# Shaping a nanobody against PaREP6

The starting design is a 120-residue nanobody modelled against a largely helical surface of PaREP6, a protein from Thermoprotei. Every structure and binding outcome here comes from computation rather than experiment.

Target sequence: MEEYLKELEKAREFRRRMADWKYIESRPEPLKTALKLLVETGDLWYSATMTGIPVDLLNEERIKAKIPLTVI

Starting design: ELQLVESGGGLVQAGGSLTVSCAASGDISRYLEMGWSRQAPGKERELVAEISRGGNTNYADTVKGRFTISRDNAKNTLYLQMNSLKPEDTAMYYCAALSPRPLPDGDVHWGQGTQVTVSG

Numbering is sequential along each chain, not by an antibody scheme.

In the binder's CDR1, L32 rests on target V55 and D56 and makes a backbone hydrogen bond to target N59. Binder E33 (CDR1) and E50 (CDR2) both form salt bridges with target R62. Further along CDR2, S52, G54 and N56 hydrogen-bond to target E60, and R53 pairs with target D56. In CDR3, P102 lies against target W45. The binder's framework K64 sits near a like charge, target K66.

Each trial alters the working design, the best so far, and is compared with it.

## Trial 1: N58L

Binder N58, in CDR2, only grazes target I63 and K66. Predicted binding after N58L is stronger, and the change is kept.

The leucine nestles against target I63, K66 and P68. Binder S52 gains contact with target I63, and binder K64 is no longer close to target K66. A nonpolar side chain probably suits this patch, where even the lysine offers a hydrocarbon stem.

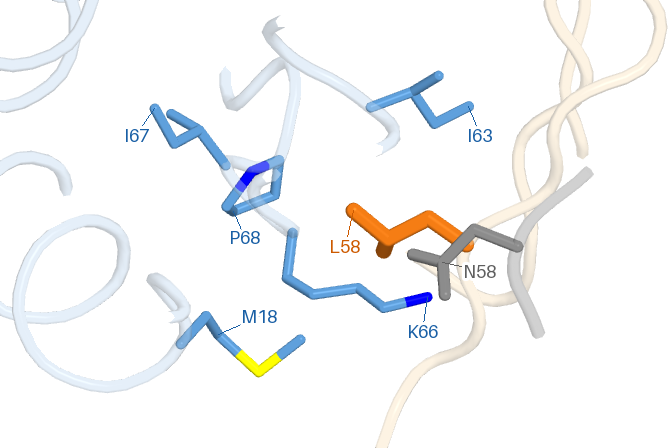
N58L beside target I63, K66 and P68, with the old side chain gray, the new one orange and target residues blue. In every panel, a dashed line is a polar contact in that particular model; the discussion ignores those that don't recur across predictions.

## Trial 2: R53K

Binder R53 forms a salt bridge with target D56. For the R53K variant, predicted affinity stays about level, so the working design retains arginine.

Lysine makes the same bridge, suggesting that either positive side chain serves.

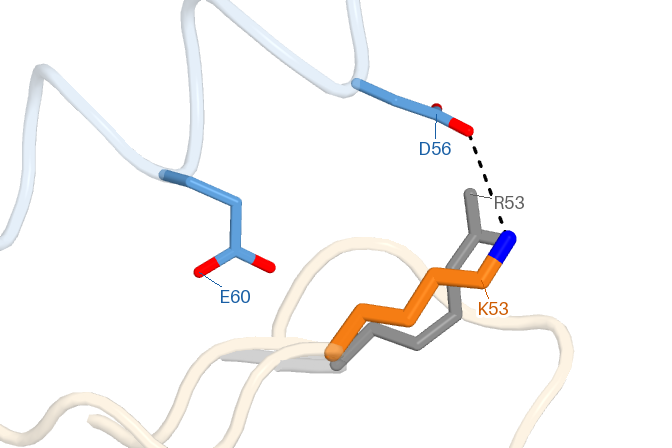
R53K with target D56 and E60.

## Trial 3: L58F

Binder L58 lies against target I63, K66 and P68. In the predictions, L58F appears to compromise binding, and leucine stays.

The variant cannot be placed reliably, so its contacts are unknown. A rigid aromatic ring may be too bulky for this patch.

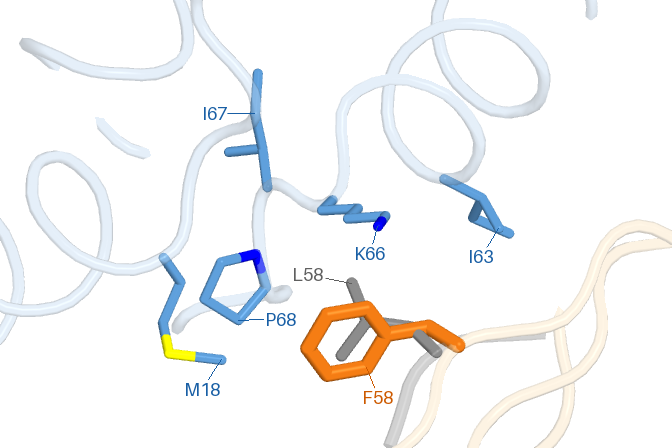
L58F with target I63, K66 and P68.

## Trial 4: G54N

Binder G54 hydrogen-bonds through its backbone to target E60. With G54N in place, the target is predicted to be engaged about as well as before, and the change is not adopted.

Asparagine keeps that bond and adds another, plus packing, with target E60. The cost of stripping water from polar groups may offset these gains.

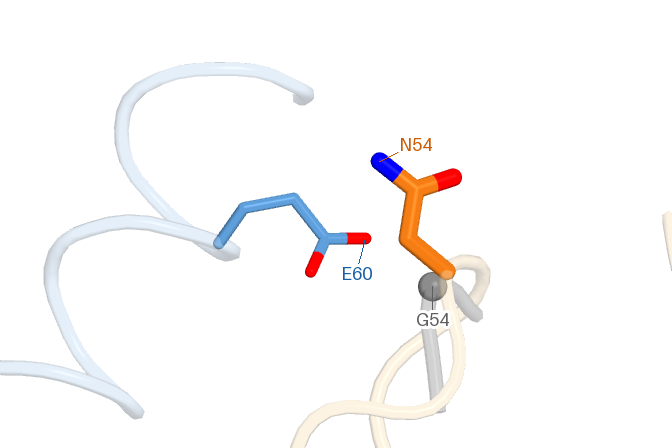
G54N with target E60.

## Trial 5: E33D, E50A and P102Y

Binder E33 and E50 both pair with target R62 and touch target L69, and they hydrogen-bond to target N59 and the L69 backbone, respectively. Binder P102 rests on target W45. Modelled binding after E33D, E50A and P102Y is much weaker, and all are discarded.

No dependable complex emerges. Shortening one acid and removing the other could leave target R62 without a partner, but the tyrosine may also contribute.

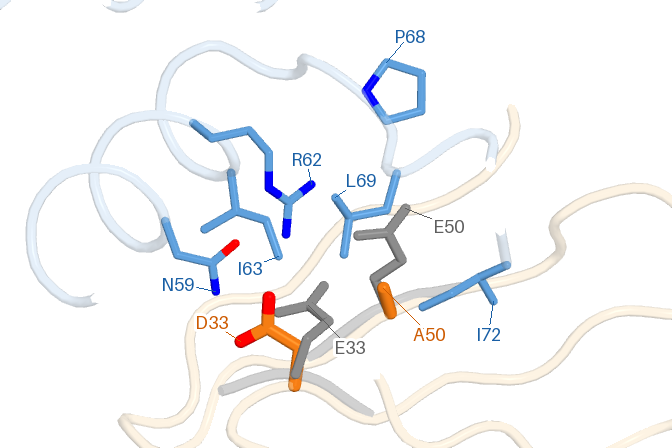
E33D and E50A, laid onto the earlier design's pose, with target N59, R62 and L69.

## Trial 6: S52M

Binder S52 hydrogen-bonds to target E60 and touches target I63. For the S52M variant, expected affinity falls sharply, so serine stays.

How this variant sits is uncertain. Methionine lacks the hydroxyl and probably needs more room than the site offers.

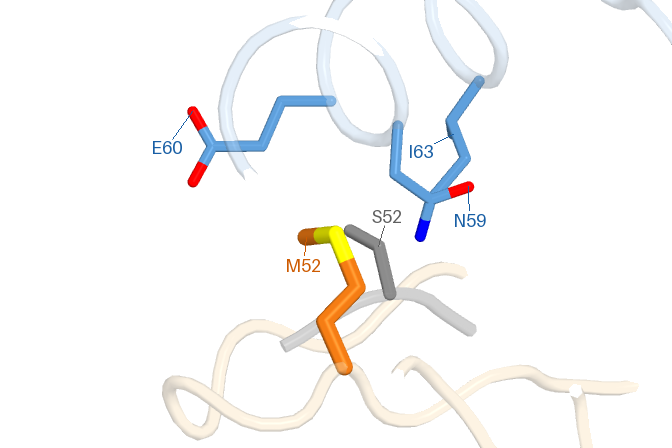
S52M with target N59, E60 and I63.

## Trial 7: T57I

Binder T57, in CDR2, brushes target I63 and K66. By computation, T57I appears to be neutral, and it is left out.

Isoleucine merely skims target I63. Elsewhere, binder E33 gains contact with target I72, while binder S52 loses its packing on target I63. This side chain seems too peripheral to matter much.

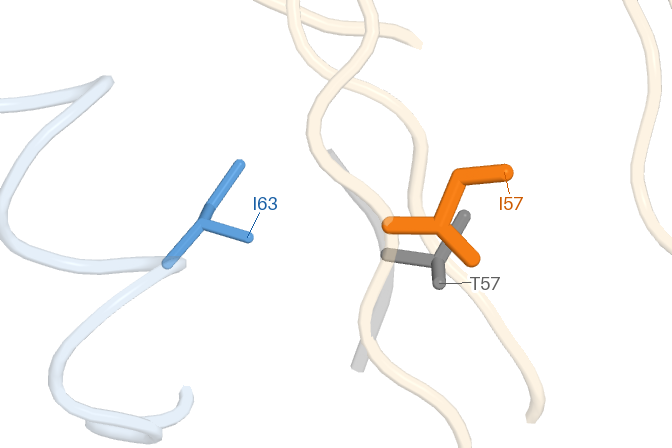
T57I with target I63.

## Trial 8: S52T, Y59R and L103I

Binder S52 contacts target E60 and I63, Y59 in CDR2 grazes target M18, and L103 in CDR3 has no lasting contact. With S52T, Y59R and L103I in place, the modelled target is engaged about as well as by the working design, which stands.

Threonine keeps the hydrogen bond and presses on target E60 and I63. Binder R59 finds no steady partner, and I103 just reaches target W45. Binder E33 and E50 gain packing, but framework E44 loses a salt bridge with target K10. A small hydroxyl side chain seems acceptable at 52, though gains and losses could be cancelling.

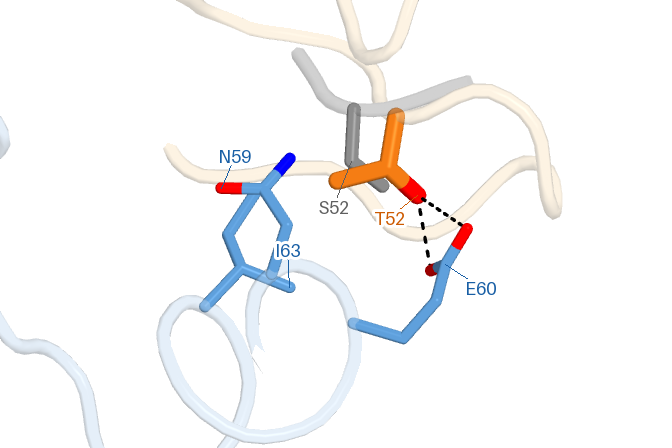
S52T with target N59, E60 and I63.

## Trial 9: L32K, S52G and D105S

Binder L32 contacts target V55, D56 and N59, binder S52 meets target E60 and I63, and D105 in CDR3 has no stable partner. Predicted binding after L32K, S52G and D105S is far weaker, and none is kept.

There is no trustworthy structure to inspect. Lysine puts charge where leucine packed, and glycine removes a hydroxyl. Either could hurt, but the three effects cannot be separated.

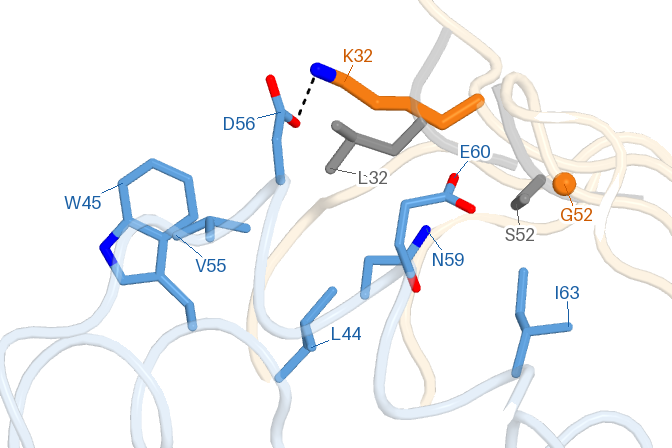
L32K and S52G with target V55, D56, N59, E60 and I63.

## Trial 10: S52R

Binder S52 sits against target I63 while bonding to target E60. For the S52R variant, computed affinity drops steeply, and serine remains.

The complex is not predicted with confidence. Arginine could in principle pair with target E60, but, as with methionine, size is the likely obstacle.

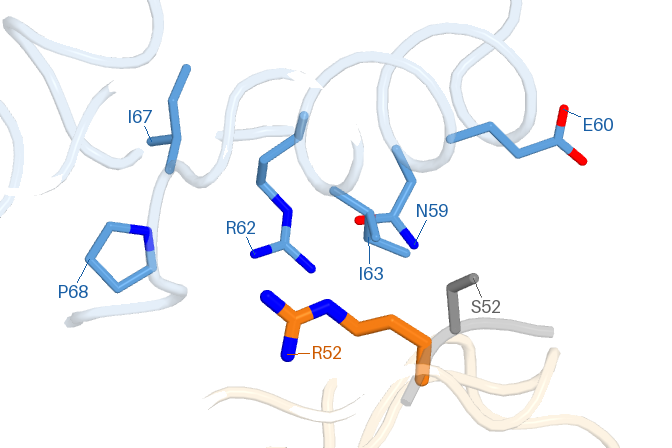
S52R with target N59, E60, R62 and I63.

## Trial 11: N56Y

Binder N56 hydrogen-bonds to target E60 and leans on target I63 and K64. In the model, N56Y appears to weaken binding, so it is dropped.

The tyrosine's position is unresolved. Its long ring probably cannot reproduce the compact amide's bonding geometry.

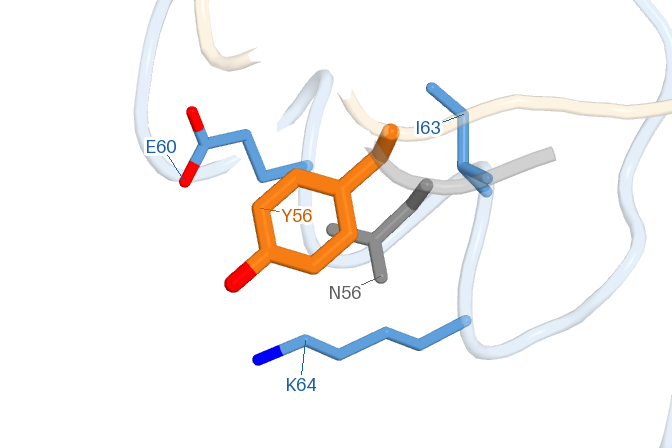
N56Y with target E60, I63 and K64.

## Trial 12: R53Y, L58Y and L103Y

Binder R53 pairs with target D56, binder L58 covers target I63, K66 and P68, and binder L103 makes no steady contact. With R53Y, L58Y and L103Y in place, predicted engagement is far worse, and the working design is unchanged.

No reliable arrangement is found. Losing a salt bridge and putting a ring at 58, as in trial 3, are plausible causes, though neither is isolated here.

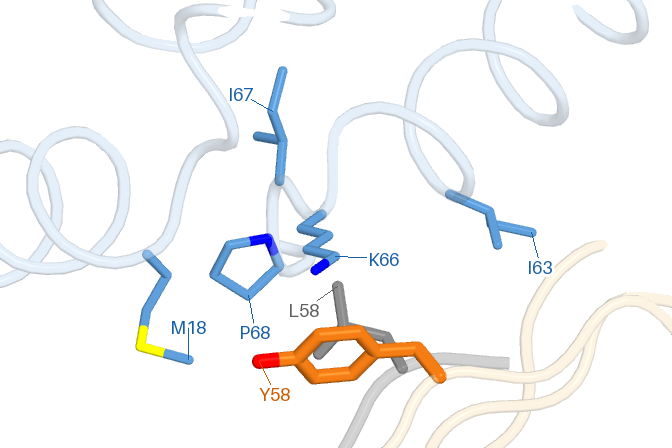
L58Y with target I63, K66 and P68.

## Trial 13: E33A, R53K and D105E

Binder E33 contacts target N59, R62 and L69, binder R53 bridges to target D56, and binder D105 has no regular partner. In the predictions, the combination of E33A, R53K and D105E appears to boost binding greatly, and all three enter the working design.

Alanine only brushes target N59, R62 and I63, lysine grazes target D56 and E60, and binder E105 remains unengaged. The gains lie elsewhere: binder T57 makes a backbone hydrogen bond to target K66, and binder W110 meets target V71. Removing an acid near binder E50 may let the surfaces settle together. R53K alone is neutral in trial 2, but no single change can be credited.

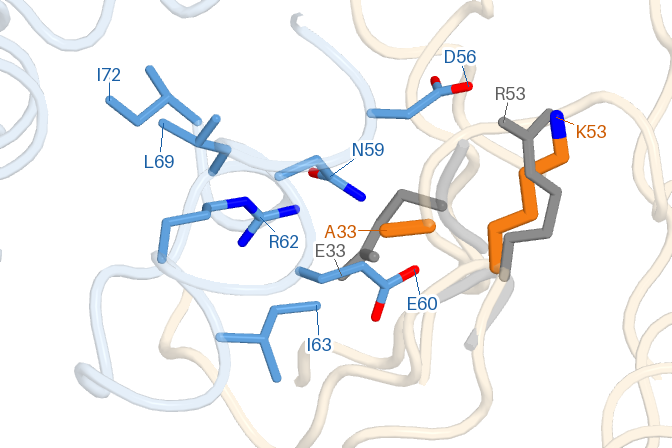
E33A and R53K with target D56, N59, E60, R62 and I63.

## Trial 14: V108T

Binder V108, in CDR3, lightly touches target L69 and I72. Computed binding after V108T is stronger, and the change is carried forward.

Threonine makes no persistent target contact, so the contacts do not explain the gain.

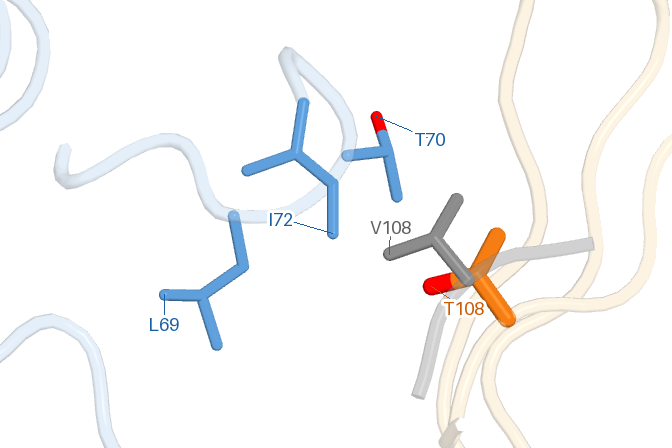
V108T with target L69, T70 and I72.

## Trial 15: E50V, I51W and S52Y

Binder E50 now pairs with target R62 and hydrogen-bonds to target L69 and T70. Its neighbour I51 skims target I63, and binder S52 contacts target E60 and I63. For the variant with E50V, I51W and S52Y, predicted affinity falls a long way, and all are rejected.

Its placement is unclear. Valine cannot sustain the glutamate's polar network, and two large rings may crowd CDR2, but their shares of the loss are unknown.

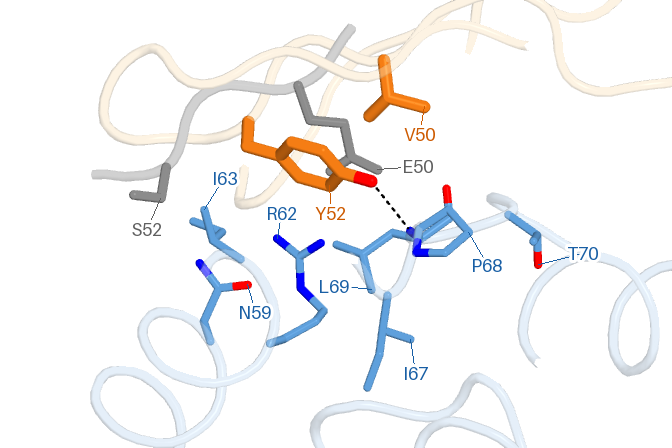
S52Y and E50V with target R62, I63, L69 and T70.

## Trial 16: A33V

Binder A33 lies just within reach of target N59, R62 and I63. As modelled, A33V appears to compromise binding severely, so alanine stays.

Valine grazes the same residues, while binder S52 loses its packing on target I63. That hardly explains so large a loss. A branched side chain may nudge the neighbouring CDR2 out of position.

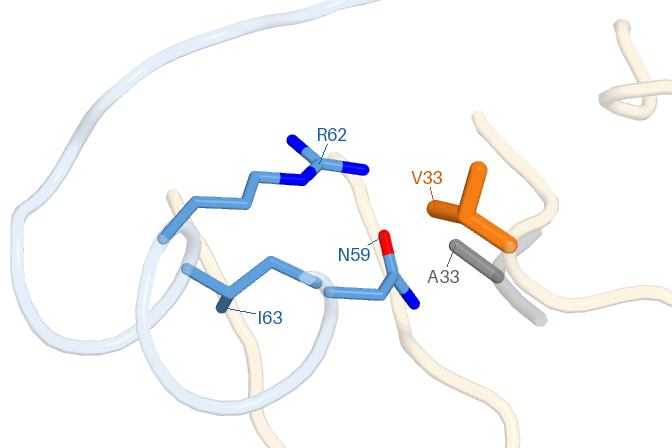
A33V with target N59, R62 and I63.

## Trial 17: I51D, L58I and P100M

Binder I51 brushes target I63, binder L58 rests on target I63 and K66, and P100 in CDR3 grazes target W45. With I51D, L58I and P100M in place, the target is expected to be engaged far less well, and none is retained.

Aspartate finds no steady partner, isoleucine covers target I63, K66 and P68, and methionine skims target W45 and D56. Binder L32 and L98 gain packing on target N59 and L69, respectively. However, target D56 loses its packing with binder L32 and its salt bridge with binder K53, and binder L47 loses target M18. Charge at the normally inward-facing position 51 might distort CDR2, though the other changes could matter too.

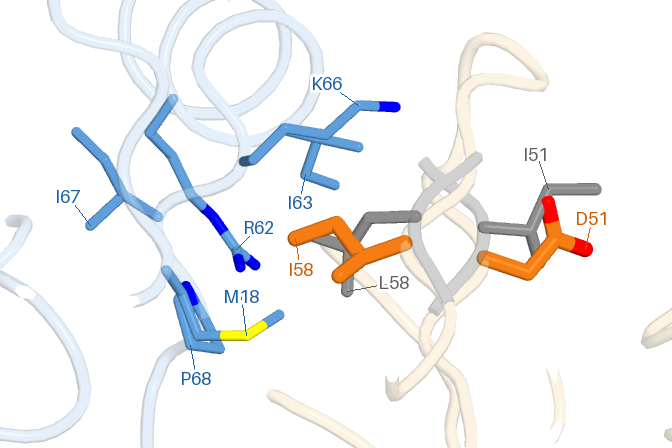
L58I and I51D with target I63, K66 and P68.

## The final design and what PaREP6 favors

The best design overall comes from trial 14. It carries E33A, R53K, N58L, D105E and V108T, has a confidently modelled interface, and is predicted to bind far better than the start.

Final design: ELQLVESGGGLVQAGGSLTVSCAASGDISRYLAMGWSRQAPGKERELVAEISKGGNTLYADTVKGRFTISRDNAKNTLYLQMNSLKPEDTAMYYCAALSPRPLPEGDTHWGQGTQVTVSG

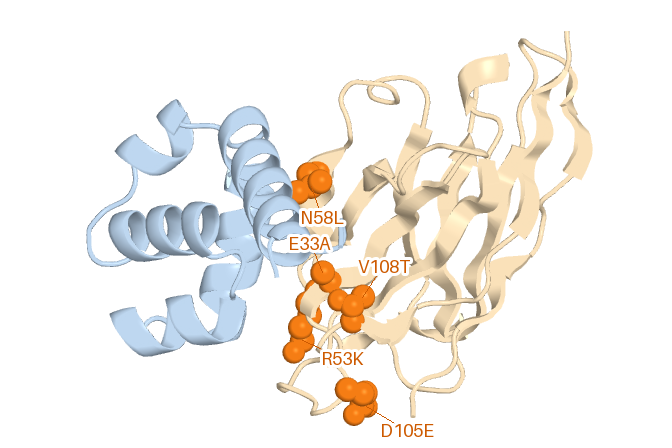
The final complex, with the target pale blue, the binder pale orange and side chains that differ from the start as orange spheres.

The predictions favor an interface carried by CDR2. An acid at binder position 50 meets target R62, L69 and T70, and a positive side chain at 53 meets target D56. Target E60 takes hydrogen bonds from a small hydroxyl residue at 52, the backbone at 54 and asparagine at 56. Leucine at 58 covers target I63 and K66.

Nonpolar contacts surround this core: binder L32 and P102 rest on target W45, and framework L47 on target F14, M18 and V71. Alanine is strongly preferred to valine at 33, and threonine is preferred to valine at 108 for reasons the contacts leave open.

The predictions disfavor long side chains at 52 and aromatic rings at 56 or 58. Removing the acid at 50 or adding charge at 32 or 51 also looks risky, although those changes appear only in combinations.